Antibody Fv variants against a Mycoplasmatota acyl carrier protein

The target was an acyl carrier protein from Mycoplasmatota, a type of small protein that carries acyl chains in lipid metabolism. The site was a mostly helical surface, rich in acidic side chains, with some exposed hydrophobic residues and an adjoining loop.

Target sequence: MEANKLQEIIEKIQNFTKSKVTMDSAFEDLKIDSLSLAEIVFDLEDKYGVTVADEDLMKIKKVKDIEEVFDKTLGK

Starting Fv: VH: QVQLVQSGAEVKKPGASVKVSCKASGYLFIIYDMHWVRQAPGQGLEWMGRIDTGRGDTKYAPRLQDRVTMTRDTSTSTVYMELSSLRSEDTAVYYCARSRRNNIAYWGQGTTVTVSS VL: DVVMTQSPLSLPVTLGQPASISCKSSQSLVHEYGSNALNWFQQRPGQSPRRLIYWASNLDSGVPDRFSGSGSGTDFTLKISRVEAEDVGVYYCMQNIQEPVTFGQGTRLEIK

Backbone model:
Amino acid sequence: MEANKLQEIIEKIQNFTKSKVTMDSAFEDLKIDSLSLAEIVFDLEDKYGVTVADEDLMKIKKVKDIEEVFDKTLGK
Amino acid sequence: QVQLVQSGAEVKKPGASVKVSCKASGYLFIIYDMHWVRQAPGQGLEWMGRIDTGRGDTKYAPRLQDRVTMTRDTSTSTVYMELSSLRSEDTAVYYCARSRRNNIAYWGQGTTVTVSS
Amino acid sequence: DVVMTQSPLSLPVTLGQPASISCKSSQSLVHEYGSNALNWFQQRPGQSPRRLIYWASNLDSGVPDRFSGSGSGTDFTLKISRVEAEDVGVYYCMQNIQEPVTFGQGTRLEIK
């Protein structure tokens, strides 16, 4: 995933929490619930014109997992 | 696997109400919207509305908003659609369908509702 | 409301021949990031609709690659490169750029 896209993802997540967001941050620690996490992922799906598999969506626990899931979905 | 299983066929008289259920399984119920779409005999698809199953918020088609109510029960992963003041033109197959951001993908098997005098 | 207009409404096709279905919207379906909020569904006789294509050109999982979608803005096309007997049914386009979600009238594909 391109560096500028990663920065955009981090900035989007940062809007949901007062804690500092890093690639190793867990969504539970950021206090981002499953509805908010789904909203973040679905916004990115709209942006990239793709659909993440349900099984991959359920595996997202940390910020870096979003990169992994979208790299998989985009065929990278 | 995603499954949407709807309640059985209904026969109603004009002026009555009908309540159709749609039980979801195989996915995290609260993060997807559920839509209702109906199809009169020999006709195309008509969007009736959707419910955000996590928040309970609804949006209805303007033509139906005075007669339709959608609810959900998160404990049973079930969505309900109730249509009141039934008319003969409400005779149709009623489908539930799961969506992300109105991108409808998985459909229930359909529920035939017949309204006859 | 966004009006979706399909043509033809009836499409008789010889087995093994290509088929093409047009869908036109009354306003642009270009979403915020440039993707087109247009979907194609197949409804086989006696069955529920099945999504074939999303975001105008993405083939849904399990859909044969003889199906393809193209177009942008207001003009979209579904193509079947070689029609098979199992392709009989009604095809609908659907826009999800705004609510109410609206469908085309449907195109009935039949083997002649």

Residues are numbered sequentially along each chain, not by an antibody scheme. All structures and outcomes here were predicted by a model, and none was tested in the laboratory.

In the starting design, heavy-chain CDR-H3 faced the target's acidic residues and F42, CDR-H1 lay against target L35, A38 and F42, and the light chain covered the target from D46 to T51. Each variant was made from the current lead, initially this design, and compared with it.

The first variant was heavy-chain R100->K / light-chain H31->N. The arginine had rested on target F42 and E45, formed salt bridges with E45 and D54, and hydrogen-bonded to the V52 backbone, while the histidine lay against target D46. The variant scored level with the lead and was not kept. Lysine preserved the arginine's contacts except the D54 bridge, suggesting that this bridge was dispensable. The asparagine only grazed target D46, whose backbone gained a hydrogen bond from light-chain S35.

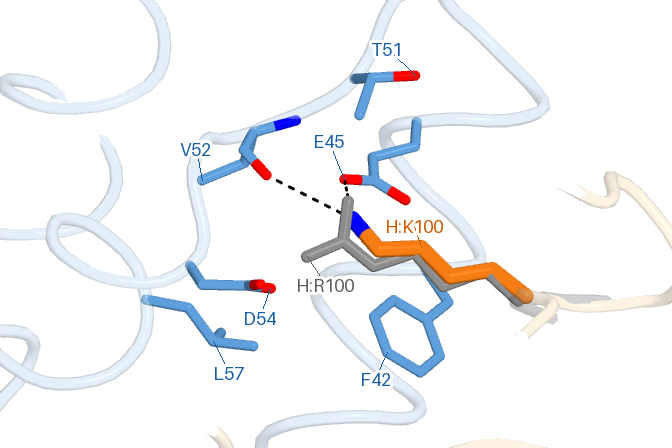
Heavy-chain R100->K near target F42, E45, V52 and D54, with the old side chain gray, the new one orange and target residues blue. Only one of the repeated predictions is pictured each time, with dashes for its possible hydrogen bonds; some don't hold up in repeat predictions, and the text doesn't count them.

Heavy-chain I31->M / R100->Y replaced the same arginine along with an isoleucine that sat against target L35 and A38. By the model, this variant was far less likely to bind. It could not be placed reliably on the target. Losing a positive charge among acidic residues was a plausible cause, though the methionine may have contributed.

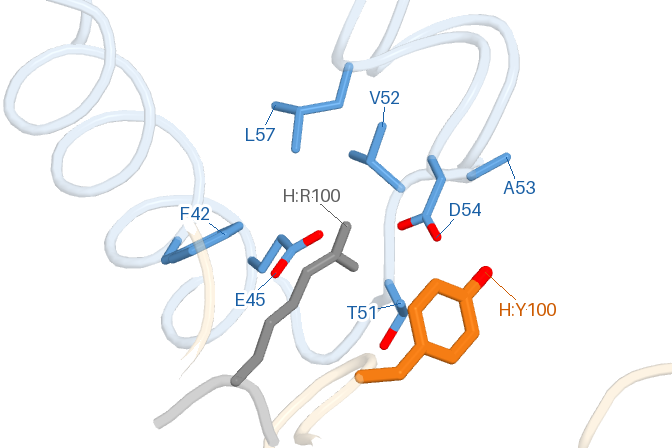
Heavy-chain R100->Y, overlaid on the lead's pose, near target F42, E45 and D54.

Light-chain S35->P altered a CDR-L1 serine that only brushed target D46 and G49. The change was predicted to be harmless but offered no gain, so the lead stayed. Proline settled against target G49, a contact that apparently added little here.

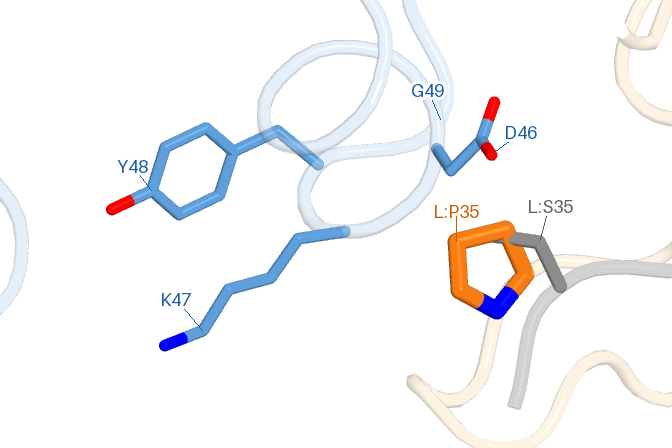
Light-chain S35->P beside target D46, K47, Y48 and G49.

Heavy-chain R100->Y / light-chain N58->S replaced the arginine bridging target E45 and D54 and a CDR-L2 asparagine that hydrogen-bonded to the target G49 backbone. It scored below the lead, and no dependable pose emerged. The uncharged tyrosine was again a suspect, but its effect could not be separated from the serine's.

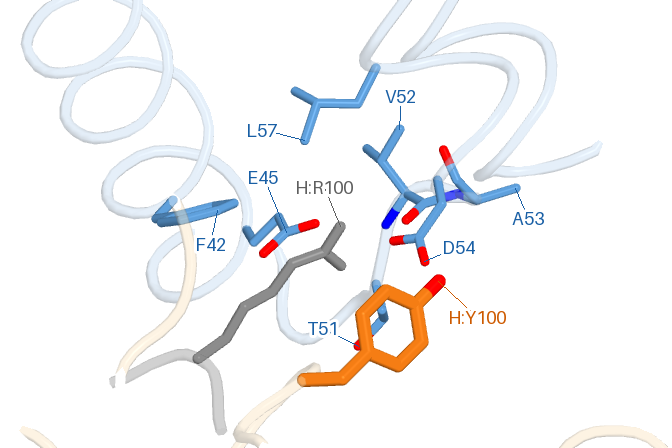
Heavy-chain R100->Y, superimposed on the lead's pose, with target F42, E45, V52 and D54.

In heavy-chain Y32->F / light-chain H31->N, the old tyrosine had touched target F42 and hydrogen-bonded to D54, and the histidine had touched target D46. This pair was superior by the score and became the current lead. Phenylalanine kept the aromatic contact with F42 without the hydrogen bond, the asparagine hardly reached D46, and heavy-chain R100 gained contact with target T51. The hydroxyl thus seemed unnecessary, although this comparison could not assign the gain to either change.

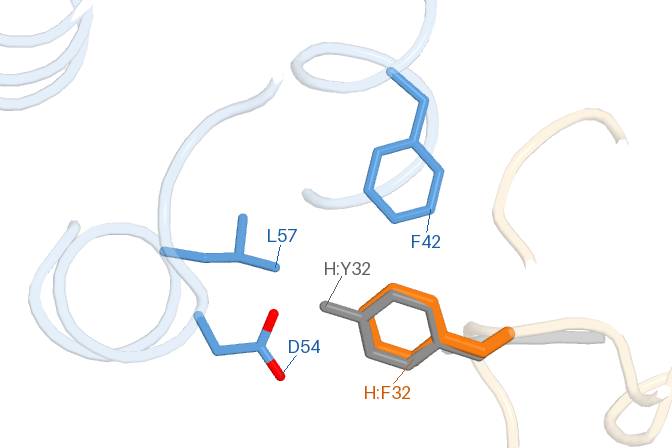
Heavy-chain Y32->F with target F42, D54 and L57.

Heavy-chain L28->Q / R100->L exchanged a leucine that skimmed target S34 and the arginine that engaged target F42, E45, T51, V52 and D54. Together the changes were predicted to be harmful. Glutamine stayed just as peripheral, while the new leucine retained only the T51 contact. Light-chain S35 gained a bond to the target D46 backbone, but the lost charge and contacts of the arginine probably mattered more.

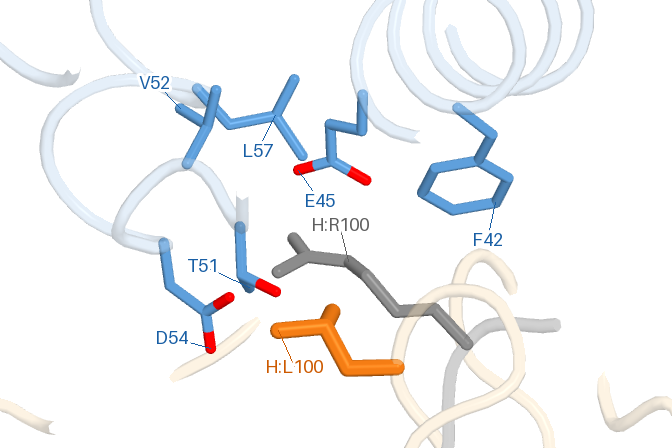
Heavy-chain R100->L among target F42, E45, T51 and D54.

Heavy-chain S99->G removed a CDR-H3 side chain that had no lasting contact with the target. The variant scored above the lead and replaced it. Glycine made no steady contact either, but light-chain S35 gained a hydrogen bond to the target G49 backbone, and heavy-chain R100 eased off target E45 while keeping the salt bridge. These shifts did not clearly explain the gain. Glycine may have let the loop between its flanking arginines adopt a more favorable shape.

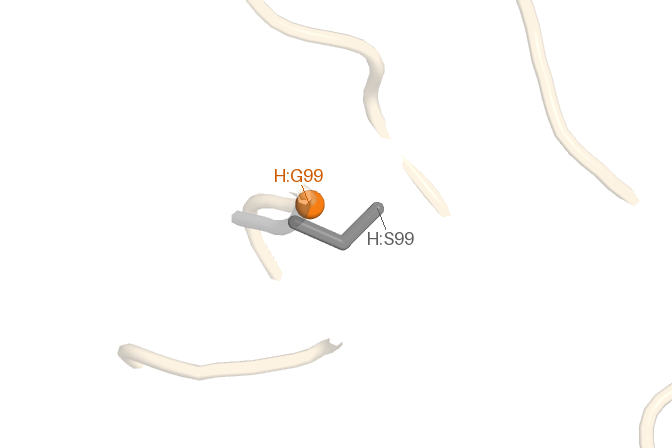
Heavy-chain S99->G, with no target residue near enough to be drawn.

Next came heavy-chain L28->F / R55->E. In the current lead, the leucine lay against target M58 and the CDR-H2 arginine formed a salt bridge with target E39. The result was far inferior by the score. Phenylalanine still met M58, whereas glutamate made no stable contact. The likeliest cause was the charge reversal, which removed the bridge and put an acid near an acidic surface.

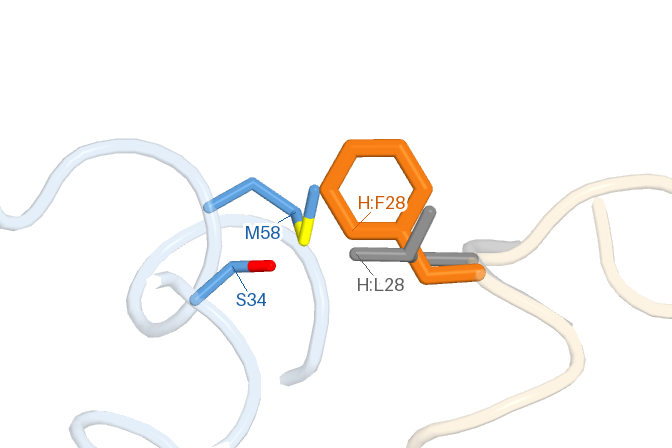
Heavy-chain L28->F near target S34 and M58.

Heavy-chain Y27->R / light-chain N58->Y changed a tyrosine that grazed target D54 and the asparagine bonded to the target G49 backbone. The model rated this variant much less likely to bind. The arginine only brushed target M58, and the new tyrosine lay on target V50 without the backbone bond. Heavy-chain L28 and R100 gained contact with target D54 and E45, respectively. Trading a small hydrogen-bonding group for a bulky ring may have been costly, but neither change was tested alone.

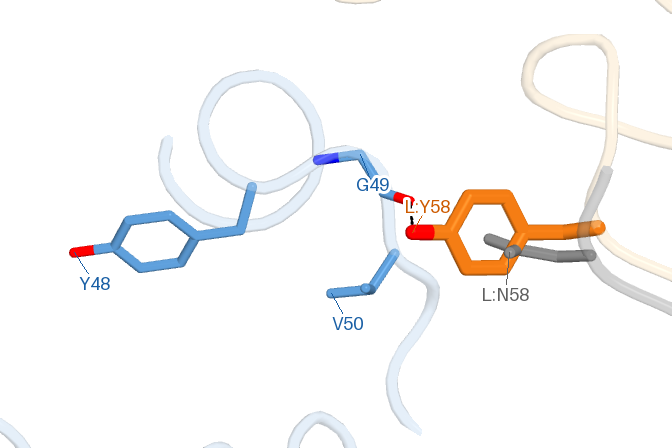
Light-chain N58->Y beside target Y48, G49 and V50.

Light-chain Y33->K / W55->A replaced a tyrosine lying on target D46 and K47 and a tryptophan that covered target D46, G49 and V50 and hydrogen-bonded to the V50 backbone. It scored far below the lead, with no trustworthy placement on the target. Alanine could supply neither the indole's broad surface nor its hydrogen bond, a likely cost on top of losing the tyrosine ring.

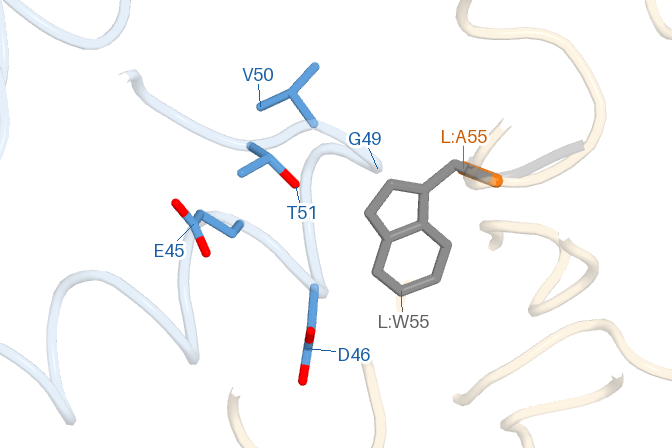
Light-chain W55->A, overlaid on the lead's pose, with target D46, G49, V50 and T51.

Light-chain L29->V / S35->P involved a leucine with no steady target contact and the serine, which by now hydrogen-bonded to the backbone of target D46 and G49. The pair was predicted to be helpful and was carried forward. Valine stayed off the target, proline rested on G49 without those bonds, and light-chain Y33 lost contact with D46. The contacts did not account for the gain. Since proline alone had been neutral earlier, the valine or the intervening changes may have given CDR-L1 a shape that suited it.

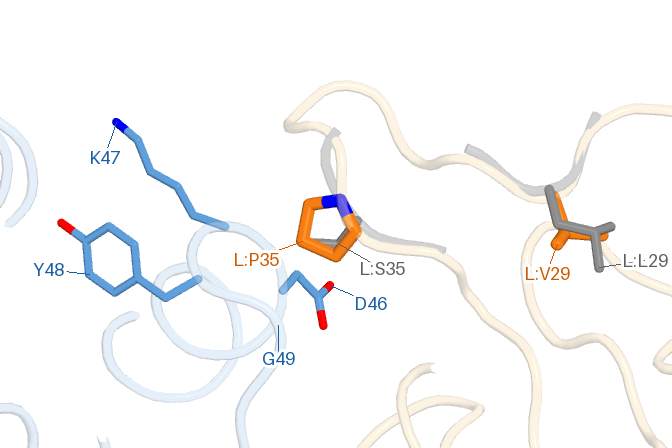
Light-chain L29->V / S35->P with target D46, K47, Y48 and G49.

In heavy-chain L28->D / light-chain Y33->R, the leucine had been in faint contact with target S34 and M58, and the tyrosine had leaned on target K47. This variant was inferior by the score. Aspartate met M58, and arginine touched K47 and bonded to the target D43 backbone, but light-chain W55 lost its bond to target V50. That loss, a positive charge beside K47, or an added acid facing an acidic target could each have been responsible.

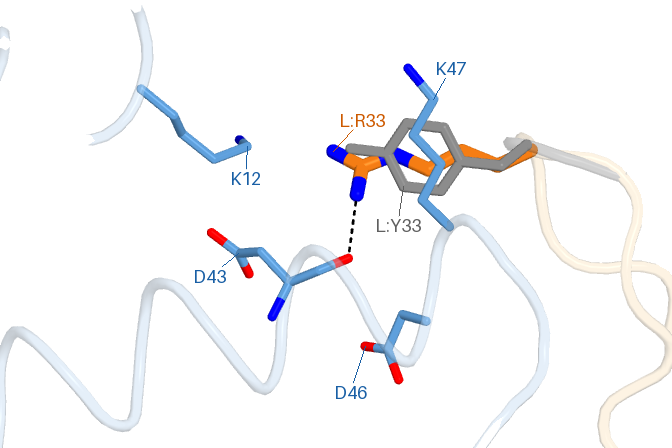
Light-chain Y33->R near target K12, D43, D46 and K47.

Light-chain Y33->L changed only the tyrosine on target K47. By the model, it made binding less likely. Leucine still reached K47 and heavy-chain R101 gained packing against target D43, but heavy-chain I31 left target L35 and light-chain W55 again lost its V50 bond. The aromatic ring may have helped hold the wider interface in register.

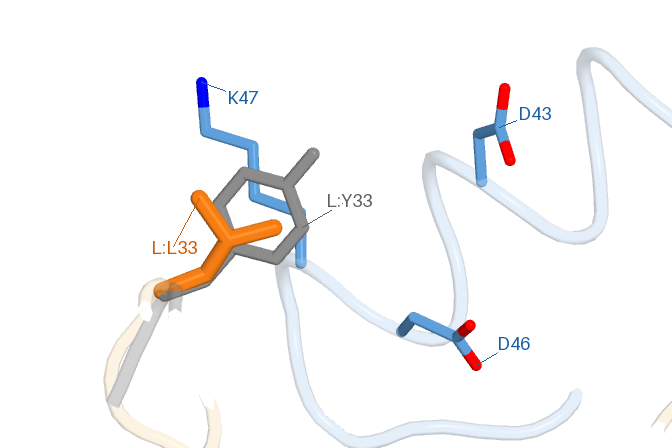
Light-chain Y33->L with target D43, D46 and K47.

Light-chain N31->H restored the starting residue where asparagine now hydrogen-bonded to the target D46 backbone. The reversal was predicted to be harmful. Histidine scarcely touched D46, and the bond from light-chain W55 to target V50 disappeared. This supported a role for the smaller asparagine in the current lead, probably through a better fit to the backbone.

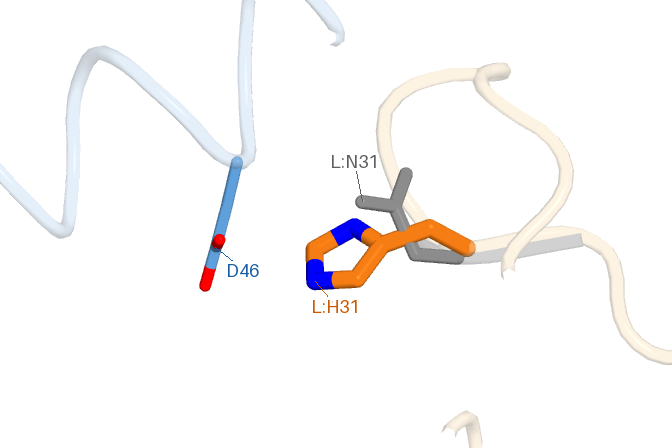
Light-chain N31->H beside target D46.

Heavy-chain R100->K was then made alone, where arginine touched target F42 and T51, bridged E45 and D54, and bonded to the V52 backbone. It scored about the same as the lead, which was retained. Lysine held F42, E45 and V52 but not T51 or D54, and light-chain Y33 regained target D46. A long, positive side chain reaching E45 appeared sufficient, perhaps because heavy-chain R98 already paired with D54.

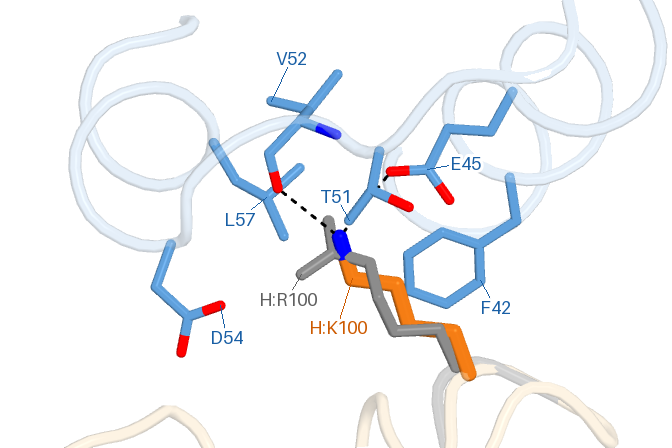
Heavy-chain R100->K among target F42, E45, T51, V52 and D54.

Heavy-chain N103->G removed a CDR-H3 side chain in marginal contact with target D46. The variant scored below the lead. Glycine made no lasting contact, and heavy-chain R101 lay against D46 but lost its salt bridge to it. Heavy-chain I31 and R100 lost target L35 and T51, respectively, while heavy-chain L28 gained target M58 and heavy-chain N102 bonded to T51. Extra flexibility here may have disturbed the loop's charge pairing.

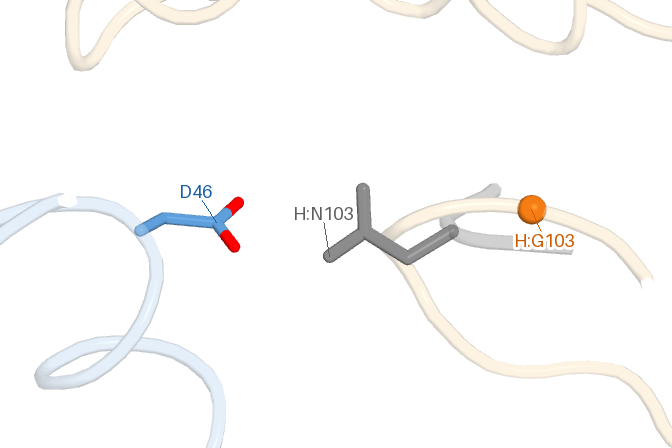
Heavy-chain N103->G near target D46.

Heavy-chain T53->A / R100->K replaced a CDR-H2 threonine with no stable target contact and the arginine bridging target E45 and D54. The model found it about as likely to bind as the lead, and it was not adopted. Alanine stayed clear of the target, lysine again held target F42, E45 and V52, and light-chain Y33 picked up target D46. Preserving the charge again seemed to be enough.

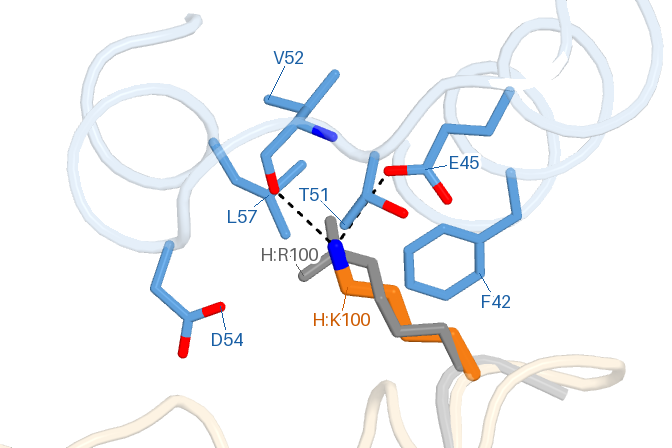
Heavy-chain R100->K with target F42, E45, V52 and D54.

The best design overall carried heavy-chain Y32->F / S99->G and light-chain L29->V / H31->N / S35->P. It scored far above the starting design, and its interface was predicted with moderate confidence.

Final Fv: VH: QVQLVQSGAEVKKPGASVKVSCKASGYLFIIFDMHWVRQAPGQGLEWMGRIDTGRGDTKYAPRLQDRVTMTRDTSTSTVYMELSSLRSEDTAVYYCARGRRNNIAYWGQGTTVTVSS VL: DVVMTQSPLSLPVTLGQPASISCKSSQSVVNEYGPNALNWFQQRPGQSPRRLIYWASNLDSGVPDRFSGSGSGTDFTLKISRVEAEDVGVYYCMQNIQEPVTFGQGTRLEIK

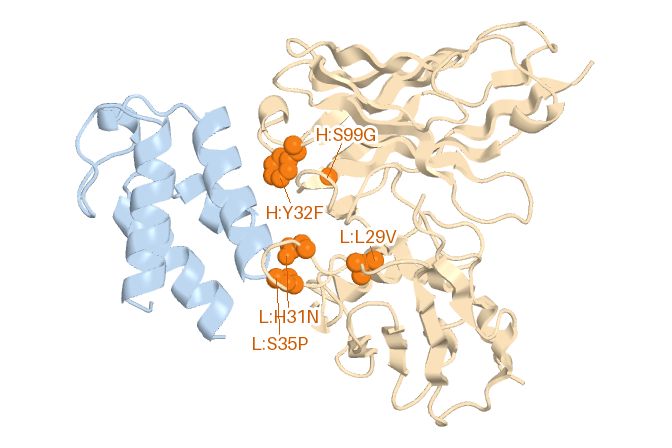
The whole final complex, with the target pale blue, the binder pale orange and the side chains that differ from the start as orange spheres.

Against this target, the predictions favored positive heavy-chain side chains facing the acidic surface: R55 at target E39, R98 at target D54, R101 at target D43 and D46, and either arginine or lysine at position 100 for target E45. Hydrophobic contact accompanied these charges, with heavy-chain I31 on target L35 and A38 and heavy-chain F32 on target F42. Along target D46 to T51, the favored design used aromatic light-chain Y33, Y54 and W55 for packing, and light-chain N31, W55 and N58 for hydrogen bonds to the backbone.

Loop shape also seemed to count, since glycine was favored at heavy-chain 99 but disfavored at 103, and light-chain P35 was part of a gain only when paired with V29. The predictions argued against replacing light-chain Y33 with leucine or returning light-chain N31 to histidine. On the weaker evidence of paired changes, they also disfavored an uncharged residue at heavy-chain 100, an acid at heavy-chain 55, a positive charge at light-chain 33, and the loss of light-chain W55 or N58.